Designing a nanobody against a four helix bundle protein

The target is a four helix bundle protein, or possibly one domain of it: MKNDNVVQIKSYAFAVRIIKVFKFLSEQKKEFILSKQLLRCGTSIGVNIEKAIGGQSGKDFFAKLTISYKEARETHYWIRLLKDTNYLSVDEADSLLKDVEELL

The binder starts as this nanobody, numbered sequentially rather than by an antibody scheme: QWQLVESGGGLVQAGGSLRLSCTASGFTKSPILMGWYRQTAGNEREWVAFITLRGNIFYADSVKGRFTISRDNAKNTVYLQMNSLKPEDTAVYYCATLEEDGGEIKTYWGQGTPVTVSS

This is the structural model for those sequences.
């Protein structure tokens, strides 16, 4: 029972976390370009999961999950860049990477 | 050459159980997503249950609480345990995968396994 809603819960929680990271990067680190990319792709993961589940034919299900998977891989890339350029601490970045990897 | 091998279908009375399995072979990577669609005569295929490589699970509302999907990544095999079967579950069940192949995401389908639930 719990597992049939787990991916929606995880992806929504991840999106909330991404918004907080965006605010941190833009407000505290004055980083406005990569943070916008992270915001877009990080929140799109859950949007596409919602679209896939939302009662569509099987054709639409795969199409939307394909998009969600691609957005998750892009999000993983941006988090790694922010880590390696010291905009995010290693601990914060590794925590975010773990979360996005669970959504893959 | 790639291959999806399905098994486990058949005839069962309402309230009964069946377990489907599907093994993916010949692919260079483990499938991103594995699971089942089903199709009744005259209708489009509808998604039933899917599981990602990371263990995230999706169930259609019509099967939640009755069907359980699981995956053995070492064997690239997905299992669908179907309990409390109803006549409306009668369909051909198709194994399906999403694969990353050459930088593209591609869909692959099995040949289908008939499941009949008699009342």
């Amino acid at each position: 029972m719990k597992n049939d809603n787990v991916v929606q819960i995880k992806s929504y929680a991840f999106a909330v976390r991404i918004i907080k990271v965006f605010k941190f990067l833009s407000e505290q680190k004055k980083e406005f370009i990569l943070s916008k990319q992270l915001l877009r792709c990080g929140t799109s993961i859950g949007v596409n999961i919602e679209k896939a589940i939302g009662g569509q034919s099987g054709k639409d299900f795969f199409a939307k999950l394909t998009i969600s998977y691609k957005e998750a891989r892009e999000t993983h890339y941006w988090i790694r860049l922010l880590k390696d350029t010291n905009y995010l601490s290693v601990d914060e970045a590794d925590s975010l990477l773990k979360d996005v990897e669970e959504l893959l | 050459q790639w291959q999806l091998v399905e098994s486990g279908g058949g005839l069962v009375q309402a309230g009964g159980s069946l377990r489907l399995s599907c093994t993916a072979s010949g692919f260079t990577k483990s499938p991103i997503l594995m699971g089942w669609y089903r199709q009744t005569a005259g209708n489009e295929r509808e998604w039933v249950a899917f599981i990602t490589l990371r263990g995230n699970i999706f169930y259609a509302d019509s099967v939640k609480g009755r069907f359980t999907i699981s995956r053995d990544n070492a064997k690239n095999t997905v299992y669908l345990q179907m309990n409390s079967l109803k006549p409306e579950d009668t369909a051909v069940y198709y194994c399906a995968t999403l694969e990353e192949d050459g930088g593209e995401i591609k869909t692959y389908w099995g040949q289908g396994t008939p499941v009949t639930v008699s009342s």

The structures and binding effects described here may be plausible, but all are computed rather than measured.

The first variant combines Thr52Met and Asn56Ile in the binder's CDR2 loop. Thr52 only grazes the target's Leu104, while Asn56 rests against target Val7 and hydrogen bonds to the backbone of target Glu102. The pair underperforms the starting design in silico and is dropped. No reliable model of the complex emerges. Isoleucine cannot make asparagine's side-chain hydrogen bond, which may matter, but the effects of the two changes cannot be separated.

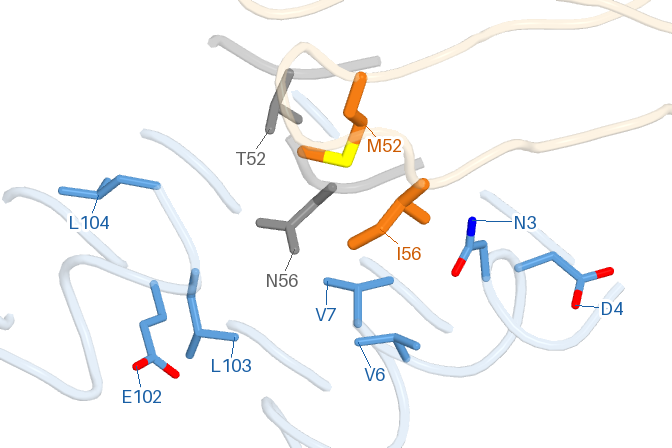
Thr52Met and Asn56Ile near target Val7, Glu102 and Leu104, with old side chains in gray, new ones in orange and target residues in blue. Each close-up shows one of several predicted models, with close polar atoms joined by dashes; the text counts only contacts that most of the models share.

In the binder's CDR3, Ile105Pro comes together with Thr107Asp. Ile105 lies against the target's Thr66, Tyr69 and Lys70, and Thr107 against its Phe62. The combination is predicted to be tolerated, without a gain, so the starting design stays. Pro105 keeps Thr66 and Lys70 but loses Tyr69, Asp107 still meets Phe62, and the binder's Glu104 gains a salt bridge to Lys70. The new charge pair may offset the lost packing.

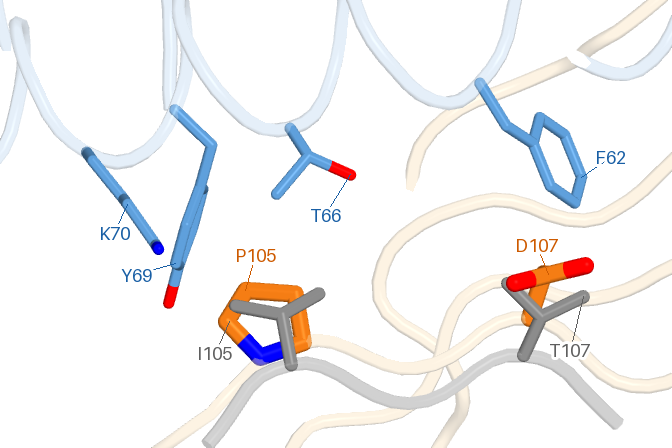
Ile105Pro and Thr107Asp beside target Phe62, Thr66, Tyr69 and Lys70.

Arg54His replaces a CDR2 arginine that hydrogen bonds to the backbone of target Glu101 and leans on target Leu104. Predicted binding is essentially unchanged, and the change is not kept. Histidine bonds to the backbone of Leu104 instead, so one backbone hydrogen bond seems to stand in for another.

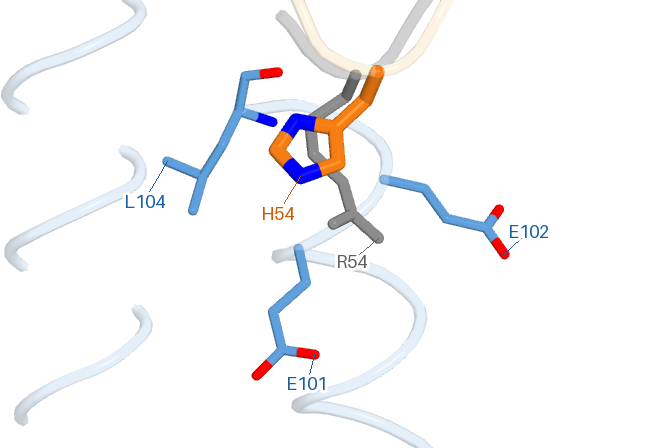
Arg54His with target Glu101, Glu102 and Leu104.

Lys29Tyr alters a CDR1 residue that has no consistent contact with the target. The predicted effect is neutral, and lysine stays. Tyrosine finds no lasting partner either, probably because this position lies outside the binding surface.

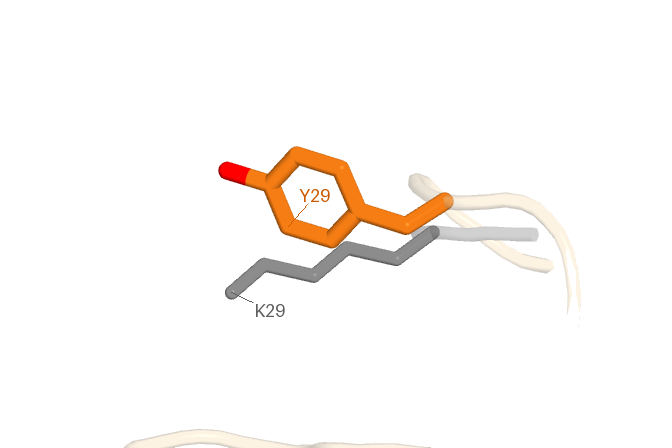
Lys29Tyr, with no target residue near enough to be shown.

Thr107Val swaps a hydroxyl for a methyl group on the binder residue that touches target Phe62. It performs on a par with the starting design in silico and is set aside. Valine has nearly the same shape and meets the same ring, which suggests that the hydroxyl contributes little here.

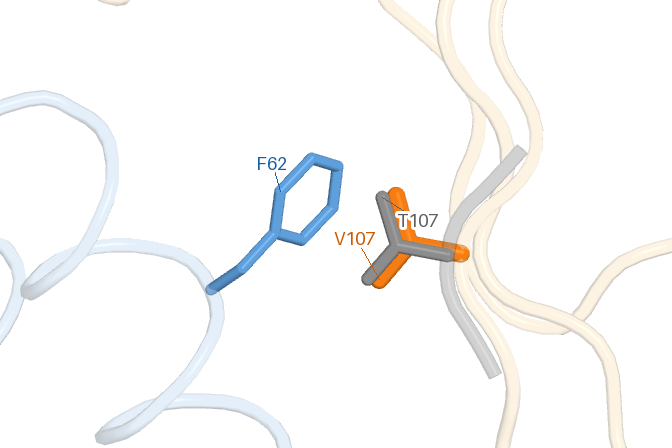
Thr107Val next to target Phe62.

Glu100Asp shortens a CDR3 side chain that forms a salt bridge with the target's Arg73. This is predicted to strengthen binding, and the variant becomes the best design so far. Asp100 keeps the salt bridge and also contacts target Tyr69, through both packing and a hydrogen bond. Being shorter by a methylene group apparently places the carboxylate where it can reach both residues, which lie one turn apart on a target helix.

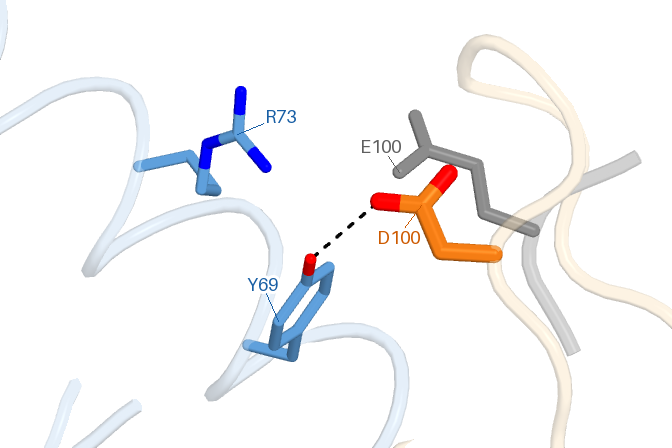
Glu100Asp with target Tyr69 and Arg73.

With Asp100 carried forward, Phe50Asn removes a CDR2 ring that sits against the target's Phe61 and Phe62. The result is a large predicted loss, and Phe50 stays. The variant cannot be placed on the target with confidence, so its contacts are unknown. A small polar amide is probably a poor partner for these neighboring hydrophobic rings.

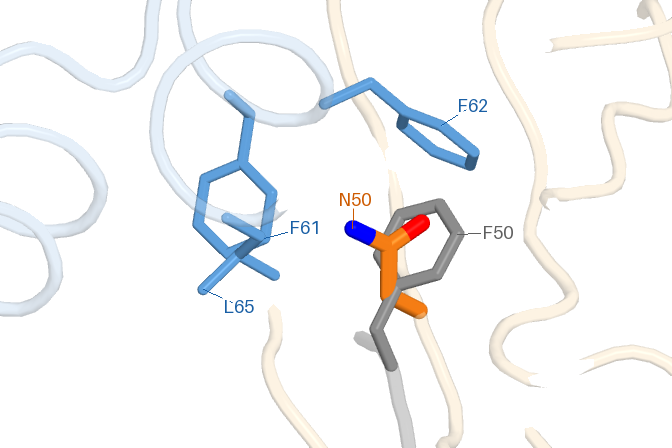
Phe50Asn facing target Phe61, Phe62 and Leu65.

The next variant pairs Phe50Tyr with Arg54Pro. The binder's Phe50 touches target Phe61 and Phe62, while its Arg54 reaches target Leu104 and the backbone of Glu101. Together the changes are predicted to be severely damaging, and neither is kept. There is no trustworthy bound structure to inspect. Tyrosine might push a hydroxyl into a hydrophobic contact, proline might distort the loop, or both.

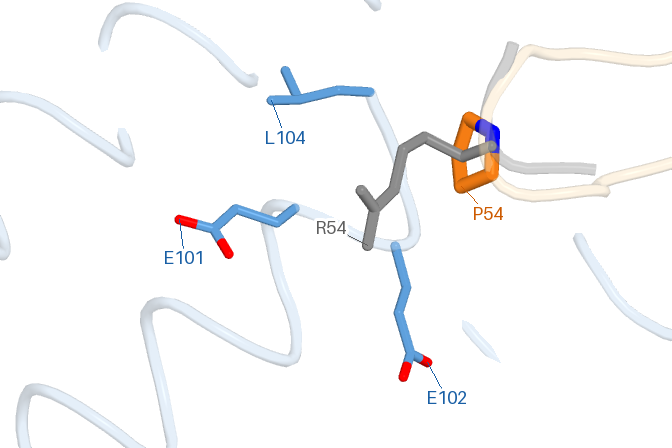
Arg54Pro near target Glu101, Glu102 and Leu104.

Phe58Leu changes a CDR2 residue that nestles among the target's Val7, Ile53, Phe61 and Leu65. It is predicted to weaken binding relative to the best design so far, which keeps its phenylalanine. Leucine reaches the same residues, and the binder's Ile105 even gains a contact with target Lys70, so the contacts alone do not explain the loss. Perhaps leucine fills this hydrophobic patch less completely than a broad ring.

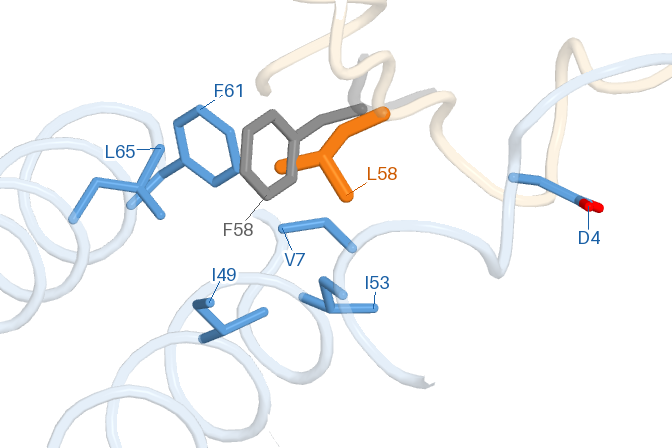
Phe58Leu among target Val7, Ile53, Phe61 and Leu65.

Thr107Glu puts a longer, charged side chain in place of the CDR3 threonine that rests on target Phe62. The change is predicted to be advantageous and joins Asp100 in the best design so far. Glu107 touches the same ring and shows no new salt bridge, leaving the gain without an obvious cause. Its longer reach may help, since neither valine nor aspartate brought a gain, although aspartate was tried only alongside Ile105Pro.

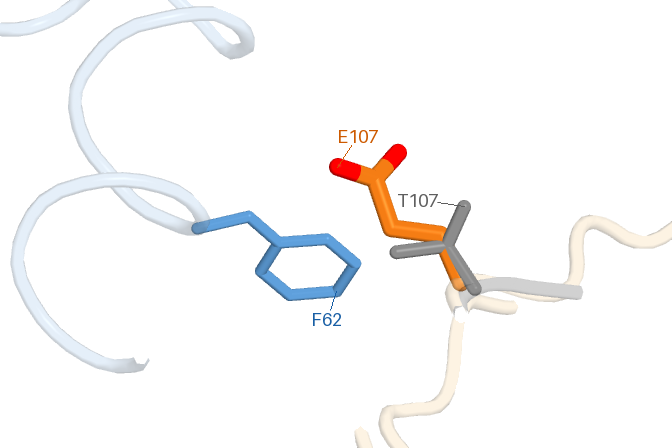
Thr107Glu beside target Phe62.

Phe58Trp and Asp100Ile alter two binder loops at once. Phe58 contacts the target's Val7, Ile53, Phe61 and Leu65, and Asp100 engages its Tyr69 and Arg73. This variant underperforms by a wide margin in silico and is discarded. Its position on the target is too uncertain to read contacts from. Tryptophan may be too bulky for the patch, and isoleucine cannot form a salt bridge, but either change could account for the result.

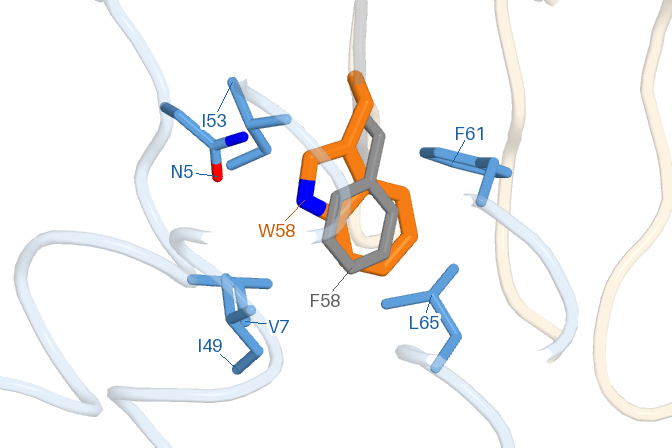
Phe58Trp with target Val7, Ile53, Phe61 and Leu65.

Phe58Leu now comes up in the binder that carries Glu107, again replacing the ring that meets target Val7, Ile53, Phe61 and Leu65. The predicted effect is strongly negative, and Phe58 remains. Leucine keeps those partners and adds target Asn5. Touching more residues evidently need not mean fitting better, and the two leucine results together suggest that the size and flat shape of phenylalanine matter.

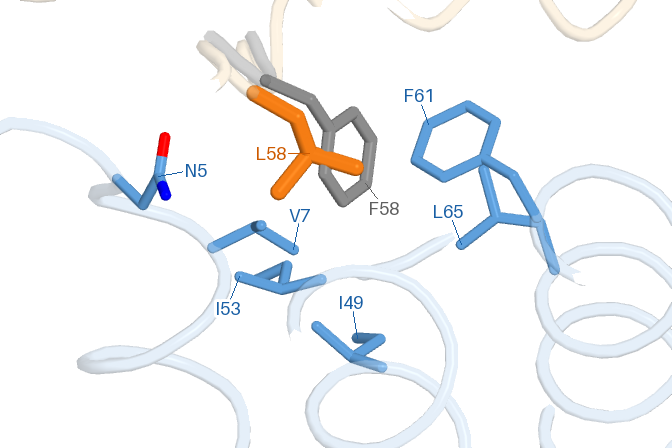
Phe58Leu surrounded by target Asn5, Val7, Ile53, Phe61 and Leu65.

Phe50Leu puts an aliphatic side chain where the binder's ring meets target Phe61 and Phe62. Binding is predicted to weaken sharply, so the best design so far stands. Leucine still touches both rings. Elsewhere, the binder's framework Trp47 loses contact with target Ile53, while its Ile105 gains one with target Lys70. Taken with the asparagine result, this suggests that being hydrophobic is not enough, and that the position needs the bulk or aromatic packing of phenylalanine.

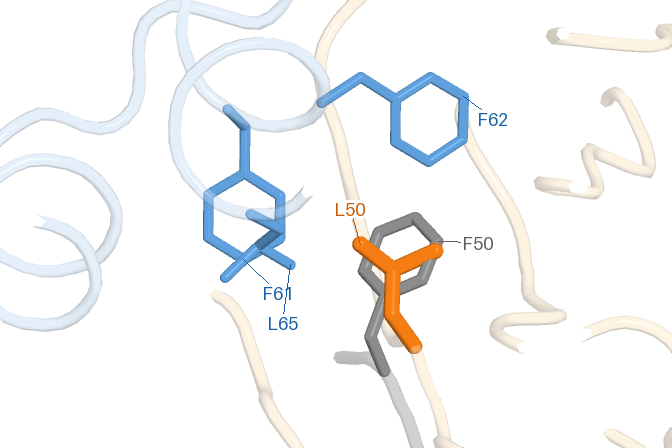
Phe50Leu opposite target Phe61, Phe62 and Leu65.

Ile32Leu in CDR1 is combined with Arg54Ala in CDR2. Ile32 lies against target Tyr69, and Arg54 touches target Leu104 and bonds to the backbone of target Glu101. The outcome is a predicted gain, and both changes enter the best design so far. Leu32 still rests on Tyr69 and now hydrogen bonds to it through its own backbone. Ala54 sits against target Glu102 and Leu104, with a hydrogen bond from its backbone to that of Leu104.

Other binder contacts shift too. Thr52 and Asn56 gain hydrogen bonds to the backbones of target Leu104 and Leu103, respectively, and Ile105 meets target Arg73, while Asp100 lets go of Tyr69. A small residue at position 54 may allow CDR2 to settle closer to the end of the target chain, though neither change is tested alone.

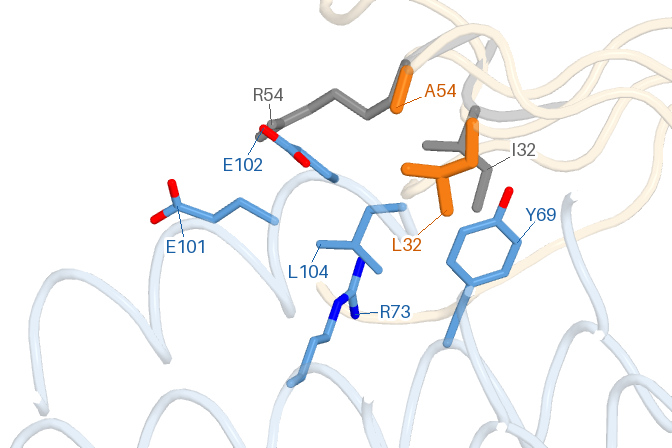
Ile32Leu and Arg54Ala with target Tyr69, Arg73, Glu101, Glu102 and Leu104.

Asn56Tyr replaces a CDR2 asparagine that by now touches target Val7 and hydrogen bonds to target Lys10 and the backbones of Glu102 and Leu103. The variant underperforms in silico and is not carried forward. Tyrosine spreads over target Val6, Val7, Lys10 and Leu103 but keeps only the hydrogen bond to Glu102. The binder's Thr52 and Ala54 also lose their bonds to the backbone of target Leu104. The extra packing probably fails to make up for the disrupted polar network.

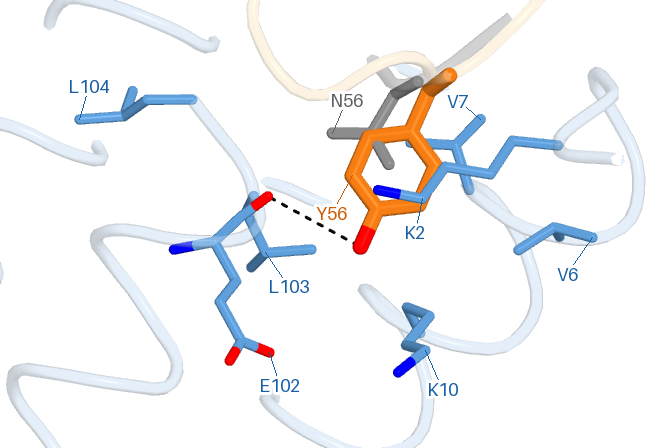
Asn56Tyr near target Val6, Val7, Lys10, Glu102, Leu103 and Leu104.

Ile105Ser changes the CDR3 residue that lies along the target's Thr66, Tyr69 and Arg73. A large predicted loss follows, and isoleucine stays. Serine merely brushes Thr66. The binder's Asp100 regains contact with Tyr69, but its Ala54 and Asn56 lose hydrogen bonds to the backbones of target Leu104 and Leu103. This helix face seems to need nonpolar cover, which proline could partly supply in the earlier paired variant and serine cannot.

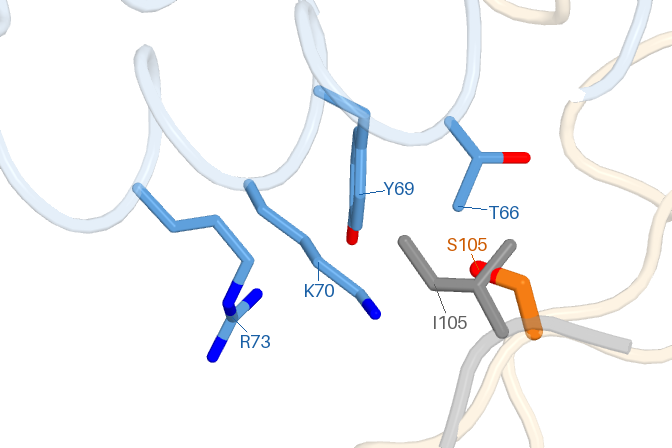
Ile105Ser alongside target Thr66, Tyr69, Lys70 and Arg73.

The best design overall carries Ile32Leu, Arg54Ala, Glu100Asp and Thr107Glu. It far outperforms the starting design in silico, and its interface is modelled with moderate confidence.

Its sequence is: QWQLVESGGGLVQAGGSLRLSCTASGFTKSPLLMGWYRQTAGNEREWVAFITLAGNIFYADSVKGRFTISRDNAKNTVYLQMNSLKPEDTAVYYCATLEDDGGEIKEYWGQGTPVTVSS

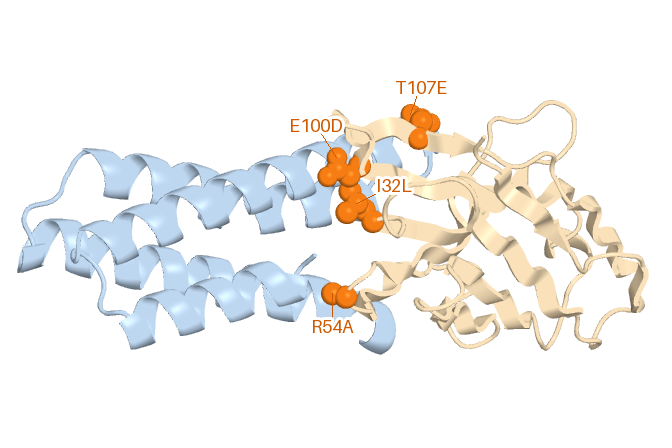
The whole final complex, with the target in pale blue, the binder in pale orange and the side chains that differ from the start as orange spheres.

The predictions favor a binder that covers the target's hydrophobic surface around Phe61, Phe62 and Leu65 with phenylalanines at binder positions 50 and 58. In the model, the binder's Leu33, Tyr37, Trp47, Leu98 and Trp109 surround this core, though none of them is varied. Along the target's Thr66, Tyr69 and Arg73, the favored arrangement is a nonpolar side chain such as isoleucine at binder position 105 and a short acid at 100 to pair with the arginine. Glutamate is preferred at binder position 107, for reasons the contacts leave open.

Near the end of the target chain, the predictions favor compact CDR2 residues that hydrogen bond to the target's backbone: Thr52, Asn56 and Ala54, whose benefit is seen only together with Leu32. They argue against shrinking either core phenylalanine, even to leucine, against a bulky ring at binder position 56, and against a small polar residue at 105. Tyr50 with Pro54, Trp58 with Ile100, and Met52 with Ile56 are also disfavored in the binder, though only as pairs.